Biochemist: The target is a carrier domain-containing protein, possibly just one domain of it: MSKETFLANFLSVTDFQNPVEVTMDTLLKDLPEWDSLAALGVIIMFDTEYGQTITGDDLSKAKSVGDLYQMLRH

The starting antibody Fv, numbered sequentially along each chain, is: VH: QVQLQESGAELVRPGASVKLSCKASGYFLIRRYINWVKQRPGQGLEWIGNINTRDGDINYNQKFKDKATLTVDKSSNTAYIQLSSPTSEDSAVYYCTRLFAQIIYWGQGTTLTVSA VL: DIQLTQSPALMSASPGEKVTMTCSASSSVKSLYWYQQKPRSSPKPWIYLTSKLASGVPARFSGSGSGTSYSLTISSMEAEDAATYYCQQYDVQQTTFGGGTKLELK

The two are predicted to dock like this:
Amino acid sequence: MSKETFLANFLSVTDFQNPVEVTMDTLLKDLPEWDSLAALGVIIMFDTEYGQTITGDDLSKAKSVGDLYQMLRH
Amino acid sequence: QVQLQESGAELVRPGASVKLSCKASGYFLIRRYINWVKQRPGQGLEWIGNINTRDGDINYNQKFKDKATLTVDKSSNTAYIQLSSPTSEDSAVYYCTRLFAQIIYWGQGTTLTVSA
Amino acid sequence: DIQLTQSPALMSASPGEKVTMTCSASSSVKSLYWYQQKPRSSPKPWIYLTSKLASGVPARFSGSGSGTSYSLTISSMEAEDAATYYCQQYDVQQTTFGGGTKLELK
Repeated sequence: MSKETFLANFLSVTDFQNPVEVTMDTLLKDLPEWDSLAALGVIIMFDTEYGQTITGDDLSKAKSVGDLYQMLRH
Repeated sequence: QVQLQESGAELVRPGASVKLSCKASGYFLIRRYINWVKQRPGQGLEWIGNINTRDGDINYNQKFKDKATLTVDKSSNTAYIQLSSPTSEDSAVYYCTRLFAQIIYWGQGTTLTVSA
Repeated sequence: DIQLTQSPALMSASPGEKVTMTCSASSSVKSLYWYQQKPRSSPKPWIYLTSKLASGVPARFSGSGSGTSYSLTISSMEAEDAATYYCQQYDVQQTTFGGGTKLELK
């Protein structure tokens, strides 16, 4: 699964209201609009786009967007 | 993909009320701000303001605060712009726009003509 | 409020020439958007986040800049590049457009 496709999916499901550059190195805590809605969007993304169920606990272990990418089972 | 569908062209007399619409569609439209942009013939682009179709939050360009009223129908995810006391200066194309995944999407534009 | 000043307002270029146009902000912005507009058409996303090309935009286009100074460059002018180009800074509370640069084929 390409990093570019993952970043595009991440931005689609978080639906931030201001433009922000996101890379694999971007820390979730440094995203101004990272909140429970964004986190829920990511959980749904893993299920709908990647057929993978992750929990809020799994998500809480991730620090960066790249950490989320590394959670993919492929 | 985000799609923005605007209402059709309008011809109105000065002073007649006019209300234009923009319906947004897409799967992950959570934060739901819709912007309005004016372009007079042969002129540049002017931001009018925006409205959140989820909760009705509004930001106005101060220049347009007394000219434009932004409203929503939350159930249809449709934004509206109403222009007070239209004059020939209000004759323009009105675009709606939305940020989604770092890209700003544009509607097709609605032409408003205010006749003398 | 942030003002954007585009320069030049009007320019022309022959096929193959390098084209550079600028967008200056009255105060620092984080990134800039660029649009191409042809007559009787809506503006088309062209460059987003300062330097990223929108889908379908030819590789001869590039964007650069930071702070208050931004540019759009065409490495080699082609006839279909004749259009008006607008810059935009975007914030949900306040958005600003530049006045445009009209690029004509010489």

How does it sit?

Structural biologist: All structures and binding effects here are model predictions, not experimental findings. The antibody mainly covers the target's Leu11 to Val20, where a helix runs into a loop. Heavy CDR-H1 and CDR-H3 converge on target Asp15, while the light chain meets target Gln17, Asn18 and Pro19. I label antibody residues heavy or light; the rest are the target's.

Biochemist: The first step puts leucine in place of light Tyr33, which rests on Pro19 from CDR-L1. What happens?

Structural biologist: It ranks higher and becomes the incumbent. The leucine makes no lasting contact, but light Leu49 now meets Val20 and Glu21. Removing the ring may let that neighbor settle closer.

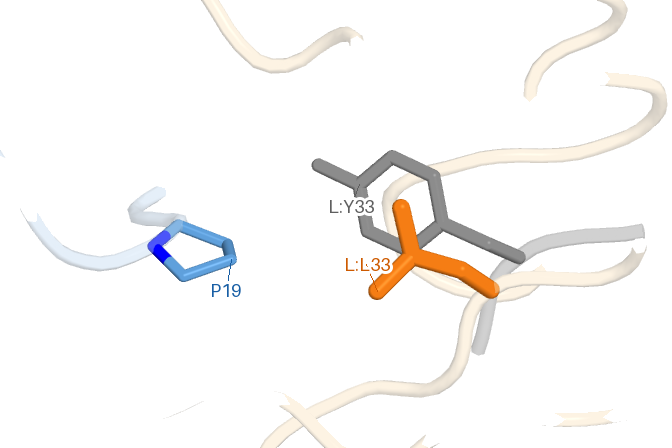
Leucine in place of light Tyr33 near Pro19, with the old side chain gray, the new one orange and target residues blue. Dashes in these pictures mark polar contacts in a single prediction; the text follows the consensus of the predictions, so the two can differ.

Biochemist: In CDR-H3, heavy Phe100 lies against Ser12. What about glutamine there?

Structural biologist: Predicted binding is unchanged, so the incumbent stays. Glutamine finds no stable partner, suggesting the phenyl ring contributes little.

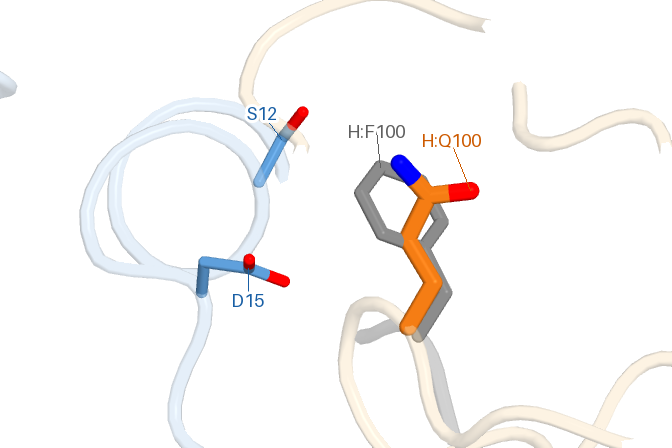
Glutamine in place of heavy Phe100, with Ser12 and Asp15.

Biochemist: And histidine in place of that same heavy Phe100?

Structural biologist: Predicted binding is improved, and this is the new incumbent. Histidine sits against Ser12 and Asp15 and hydrogen-bonds to both. A compact ring with polar nitrogens seems to suit this hydroxyl and carboxylate.

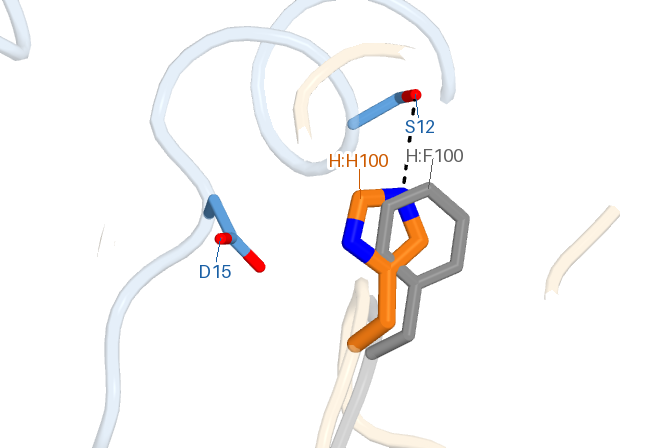
Histidine in place of heavy Phe100, with Ser12 and Asp15.

Biochemist: Suppose arginine takes the place of heavy His100, with its bonds to Ser12 and Asp15?

Structural biologist: That ranks lower, and histidine stays. Arginine hydrogen-bonds to Ser12 and forms a salt bridge with Asp15, but no longer nestles against the aspartate. Fit may matter more than charge here.

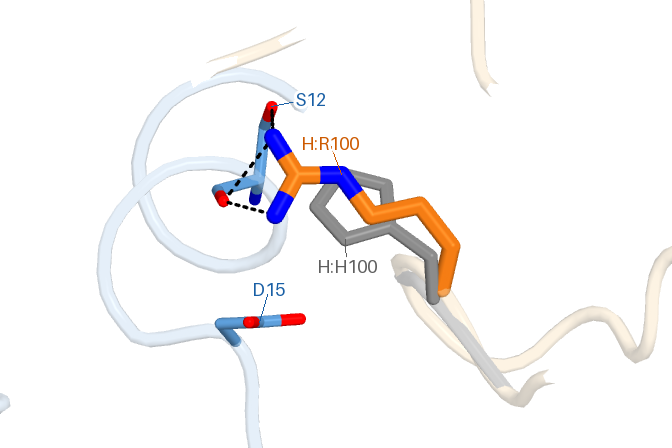
Arginine in place of heavy His100, with Ser12 and Asp15.

Biochemist: Next come tyrosine in place of heavy His100 and asparagine in place of heavy Gln102. The glutamine touches Leu11 and Pro19 and hydrogen-bonds to Val20's backbone.

Structural biologist: The pair ranks level with the incumbent and is set aside. Tyrosine covers Ser12 and Asp15 but bonds only to Ser12's backbone; asparagine retains just the Val20 bond. Both could be neutral, or their effects could cancel.

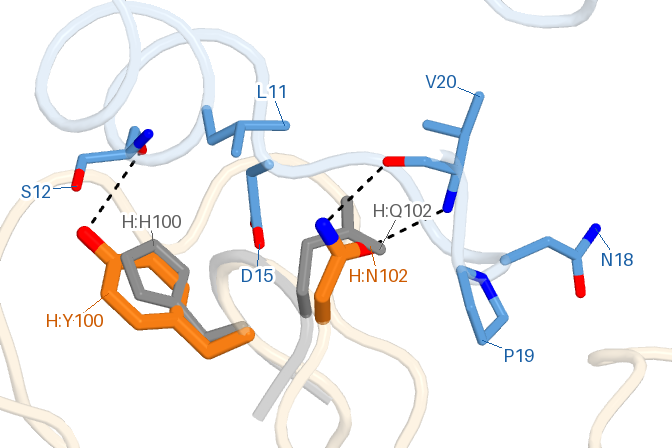
Tyrosine in place of heavy His100 and asparagine in place of heavy Gln102, with Leu11, Ser12, Asp15 and Val20.

Biochemist: Heavy Arg98 forms a salt bridge with Asp15, and light Leu49 lies along Pro19, Val20 and Glu21. What if they become glycine and alanine, respectively?

Structural biologist: Predicted binding is reduced, so neither is kept. Both positions lose touch with the target. Heavy Phe28 also leaves Val13 and Ile44, and heavy Ile30 loses its backbone bond to Asp15. Either truncation could be responsible.

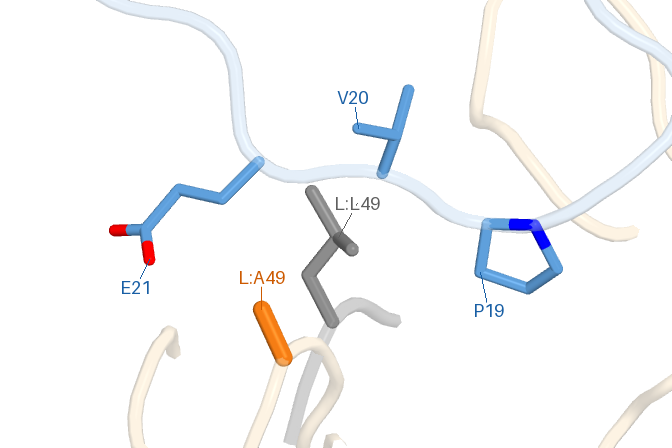
Alanine in place of light Leu49, with Pro19, Val20 and Glu21.

Biochemist: How does isoleucine fare in place of light Tyr90, which leans on Pro19 from CDR-L3?

Structural biologist: It ranks about the same, leaving the incumbent in place. Isoleucine also meets Pro19, so a nonpolar surface may be enough.

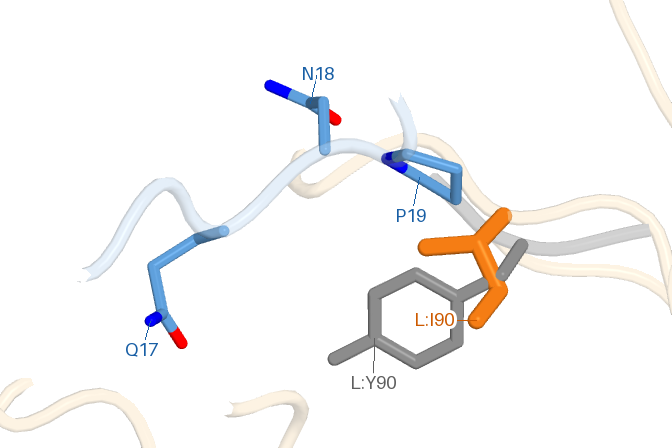
Isoleucine in place of light Tyr90, with Gln17, Asn18 and Pro19.

Biochemist: Now take glycine in place of heavy Leu99, which spans Gln17 to Pro19, and tyrosine in place of light Asp91, which grazes Asn18.

Structural biologist: Predicted binding is unchanged, and we keep neither. Both new residues only skim the target. Heavy Arg32 and heavy Tyr33 gain backbone hydrogen bonds to Gln17, perhaps offsetting losses that include heavy His100's bond to Ser12.

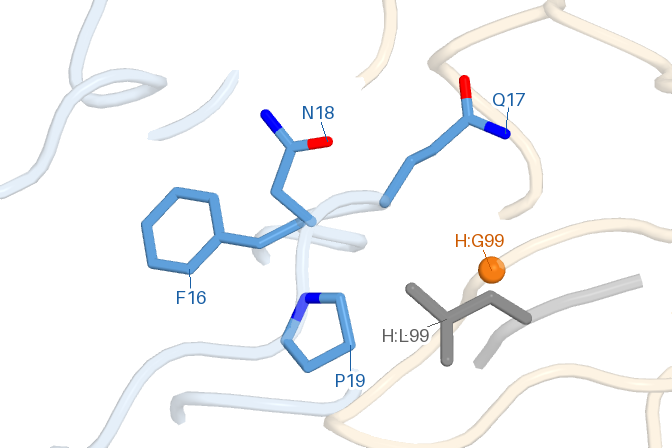
Glycine in place of heavy Leu99, with Phe16 through Pro19.

Biochemist: What about asparagine in place of heavy Gln102 again, beside Leu11, Pro19 and Val20, plus glutamine in place of light Thr95, which has no regular target contact?

Structural biologist: This pair ranks higher and takes over as incumbent. Asparagine keeps only the Val20 backbone bond, light Gln95 stays off the target, and heavy Arg31 loses a salt bridge to Glu33. The contacts don't explain the gain, and neither swap can be credited alone.

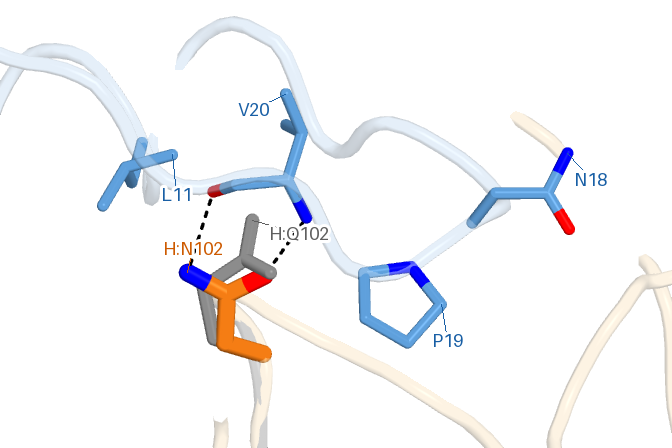
Asparagine in place of heavy Gln102, with Leu11, Asn18, Pro19 and Val20.

Biochemist: Light Lys52, in CDR-L2, touches Glu21. What does arginine do in its place?

Structural biologist: The ranking holds steady, so lysine remains. Arginine forms a salt bridge with Glu21, but competition from water may cancel the benefit.

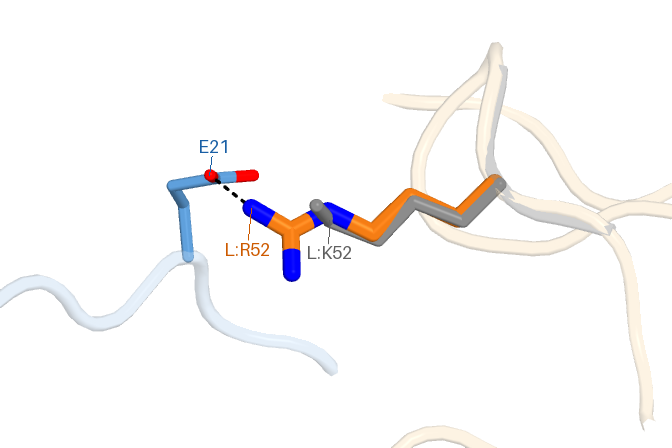
Arginine in place of light Lys52, with Glu21.

Biochemist: Back at Pro19, what about phenylalanine in place of light Tyr90?

Structural biologist: Predicted binding is unchanged, and the incumbent stands. The ring still meets Pro19, so the hydroxyl appears dispensable, as isoleucine suggested.

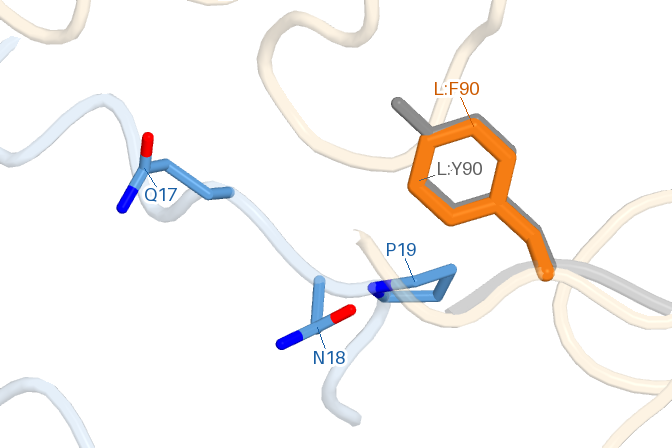
Phenylalanine in place of light Tyr90, with Gln17, Asn18 and Pro19.

Biochemist: This step has alanine in place of heavy Leu29, which brushes Asp15, and glycine in place of heavy Arg98, the aspartate's salt-bridge partner.

Structural biologist: It ranks lower and is dropped. Alanine still brushes Asp15, but the bridge disappears, heavy His100 fits less closely there, and heavy Phe28 again leaves Val13 and Ile44. Losing the arginine is the likely common cause in both glycine-98 designs, though it is never tested alone.

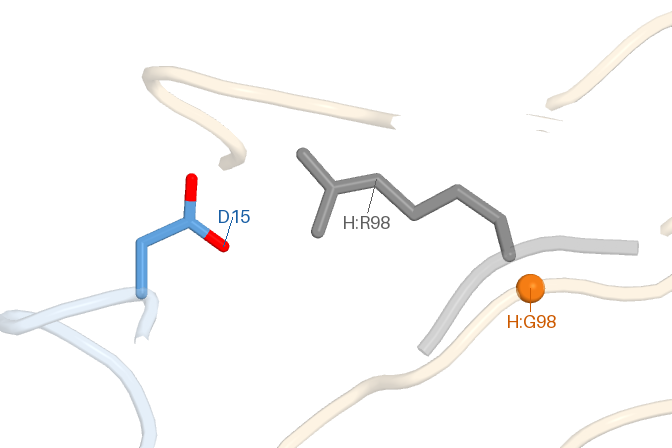
Glycine in place of heavy Arg98, with Asp15.

Biochemist: And glutamate in place of light Asp91, at the fringe of Asn18?

Structural biologist: The two rank alike, so aspartate stays. Glutamate hardly reaches Asn18 either, which probably explains the indifference.

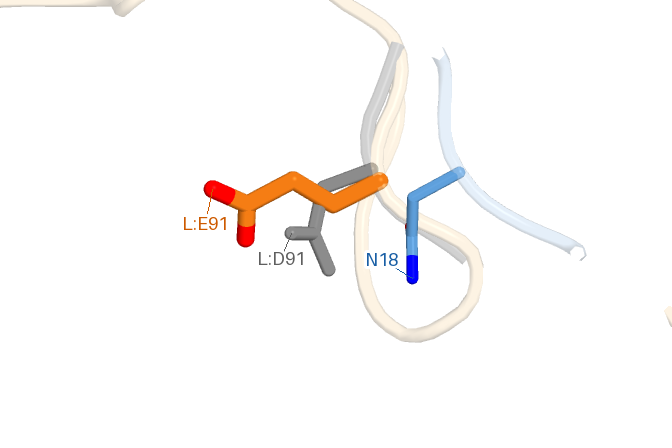
Glutamate in place of light Asp91, with Asn18.

Biochemist: Consider serine in place of heavy Leu99, over Gln17 to Pro19, with aspartate in place of heavy Asn102, bonded to Val20's backbone.

Structural biologist: Predicted binding is reduced; the incumbent remains. Serine touches only Gln17, bonding to its backbone. Aspartate keeps the Val20 bond and meets Leu11 and Pro19, while light Asp91 gains a bond to Asn18. Since the earlier glycine-99 design held level, I suspect the negative charge beside nonpolar residues, but the swaps aren't separated.

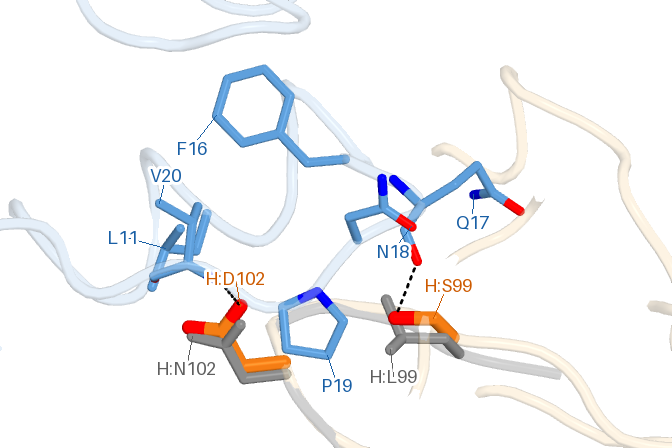
Serine in place of heavy Leu99 and aspartate in place of heavy Asn102, with Leu11 and Phe16 through Val20.

Biochemist: Heavy Arg31, in CDR-H1, bonds to the backbones of Thr14, Asp15 and Glu33, touches Phe16 and forms a salt bridge with Asp35. What about glycine in its place?

Structural biologist: Predicted binding is unchanged, and the swap isn't adopted. Glycine makes no lasting contact, and heavy Phe28 and heavy Ile30 lose interactions too. However, heavy Arg32 takes over the backbone bonds to Thr14 and Asp15, which may compensate.

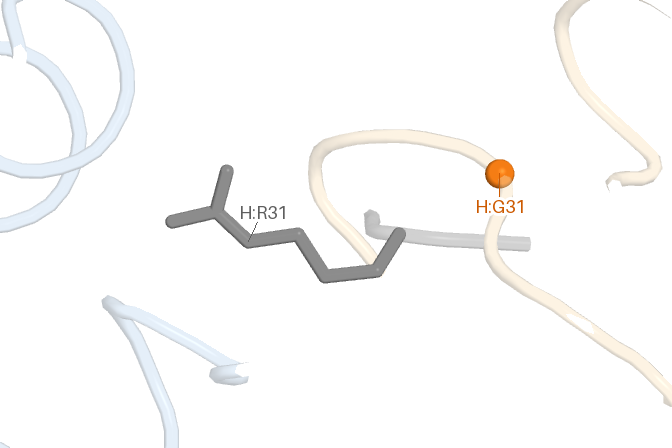
Glycine in place of heavy Arg31, with the old binder overlaid on the new pose and no target residue near enough to draw.

Biochemist: What of asparagine in place of heavy Leu29, at the edge of Asp15, with tyrosine in place of heavy His100, bonded to Ser12 and Asp15?

Structural biologist: Together they rank lower and are discarded. Asparagine only grazes Asp15, tyrosine again lacks the hydrogen bond to it, and heavy Ile30 no longer rests against it. A looser hold on Asp15 is plausible, but tyrosine's earlier pairing ranked level, so I can't blame it alone.

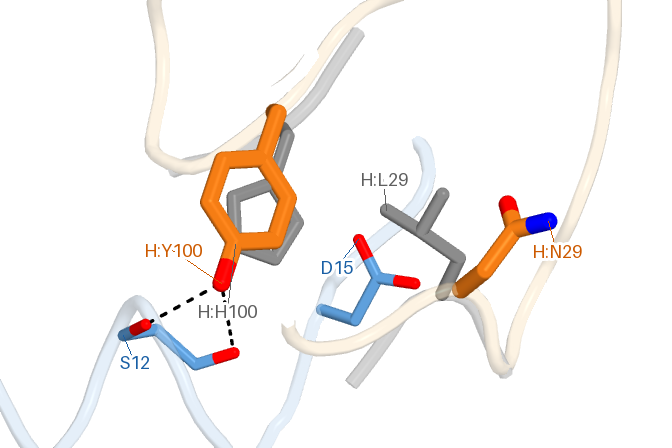
Asparagine in place of heavy Leu29 and tyrosine in place of heavy His100, with Ser12 and Asp15.

Biochemist: Which design comes out best overall?

Structural biologist: The one carrying light Leu33, heavy His100, heavy Asn102 and light Gln95: VH: QVQLQESGAELVRPGASVKLSCKASGYFLIRRYINWVKQRPGQGLEWIGNINTRDGDINYNQKFKDKATLTVDKSSNTAYIQLSSPTSEDSAVYYCTRLHANIIYWGQGTTLTVSA VL: DIQLTQSPALMSASPGEKVTMTCSASSSVKSLLWYQQKPRSSPKPWIYLTSKLASGVPARFSGSGSGTSYSLTISSMEAEDAATYYCQQYDVQQQTFGGGTKLELK

It ranks far higher than the start, and its interface is predicted with confidence.

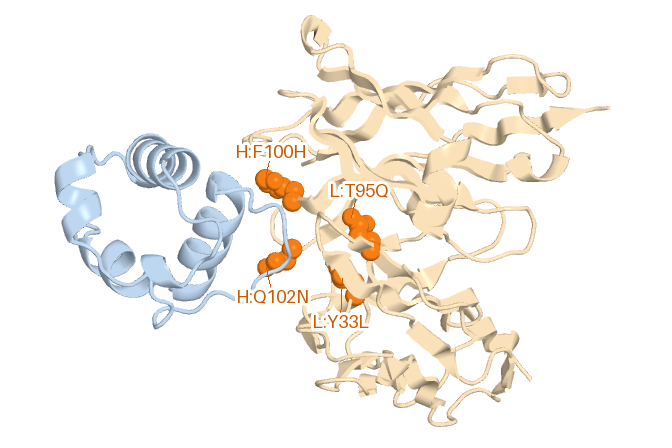
The whole final complex, with the target pale blue, the binder pale orange and side chains that differ from the start as orange spheres.

Biochemist: So what does this target want?

Structural biologist: The predictions favor surrounding Asp15, with a compact polar ring at heavy 100 that also bonds to Ser12, arginine at heavy 98, and backbone bonds from CDR-H1. Heavy Phe28 covers Val13 and Ile44, while heavy Arg31, despite its many contacts, seems replaceable by its neighbor.

Around Pro19 and Val20, they favor leucine over tyrosine at light 33, nonpolar side chains at light 49 and 90, and a neutral amide at heavy 102, with asparagine coming out ahead only alongside light Gln95. The swaps at light 52 and 91 offer no predicted gain. Avoid arginine at heavy 100 and, more tentatively, glycine at heavy 98 or aspartate at heavy 102.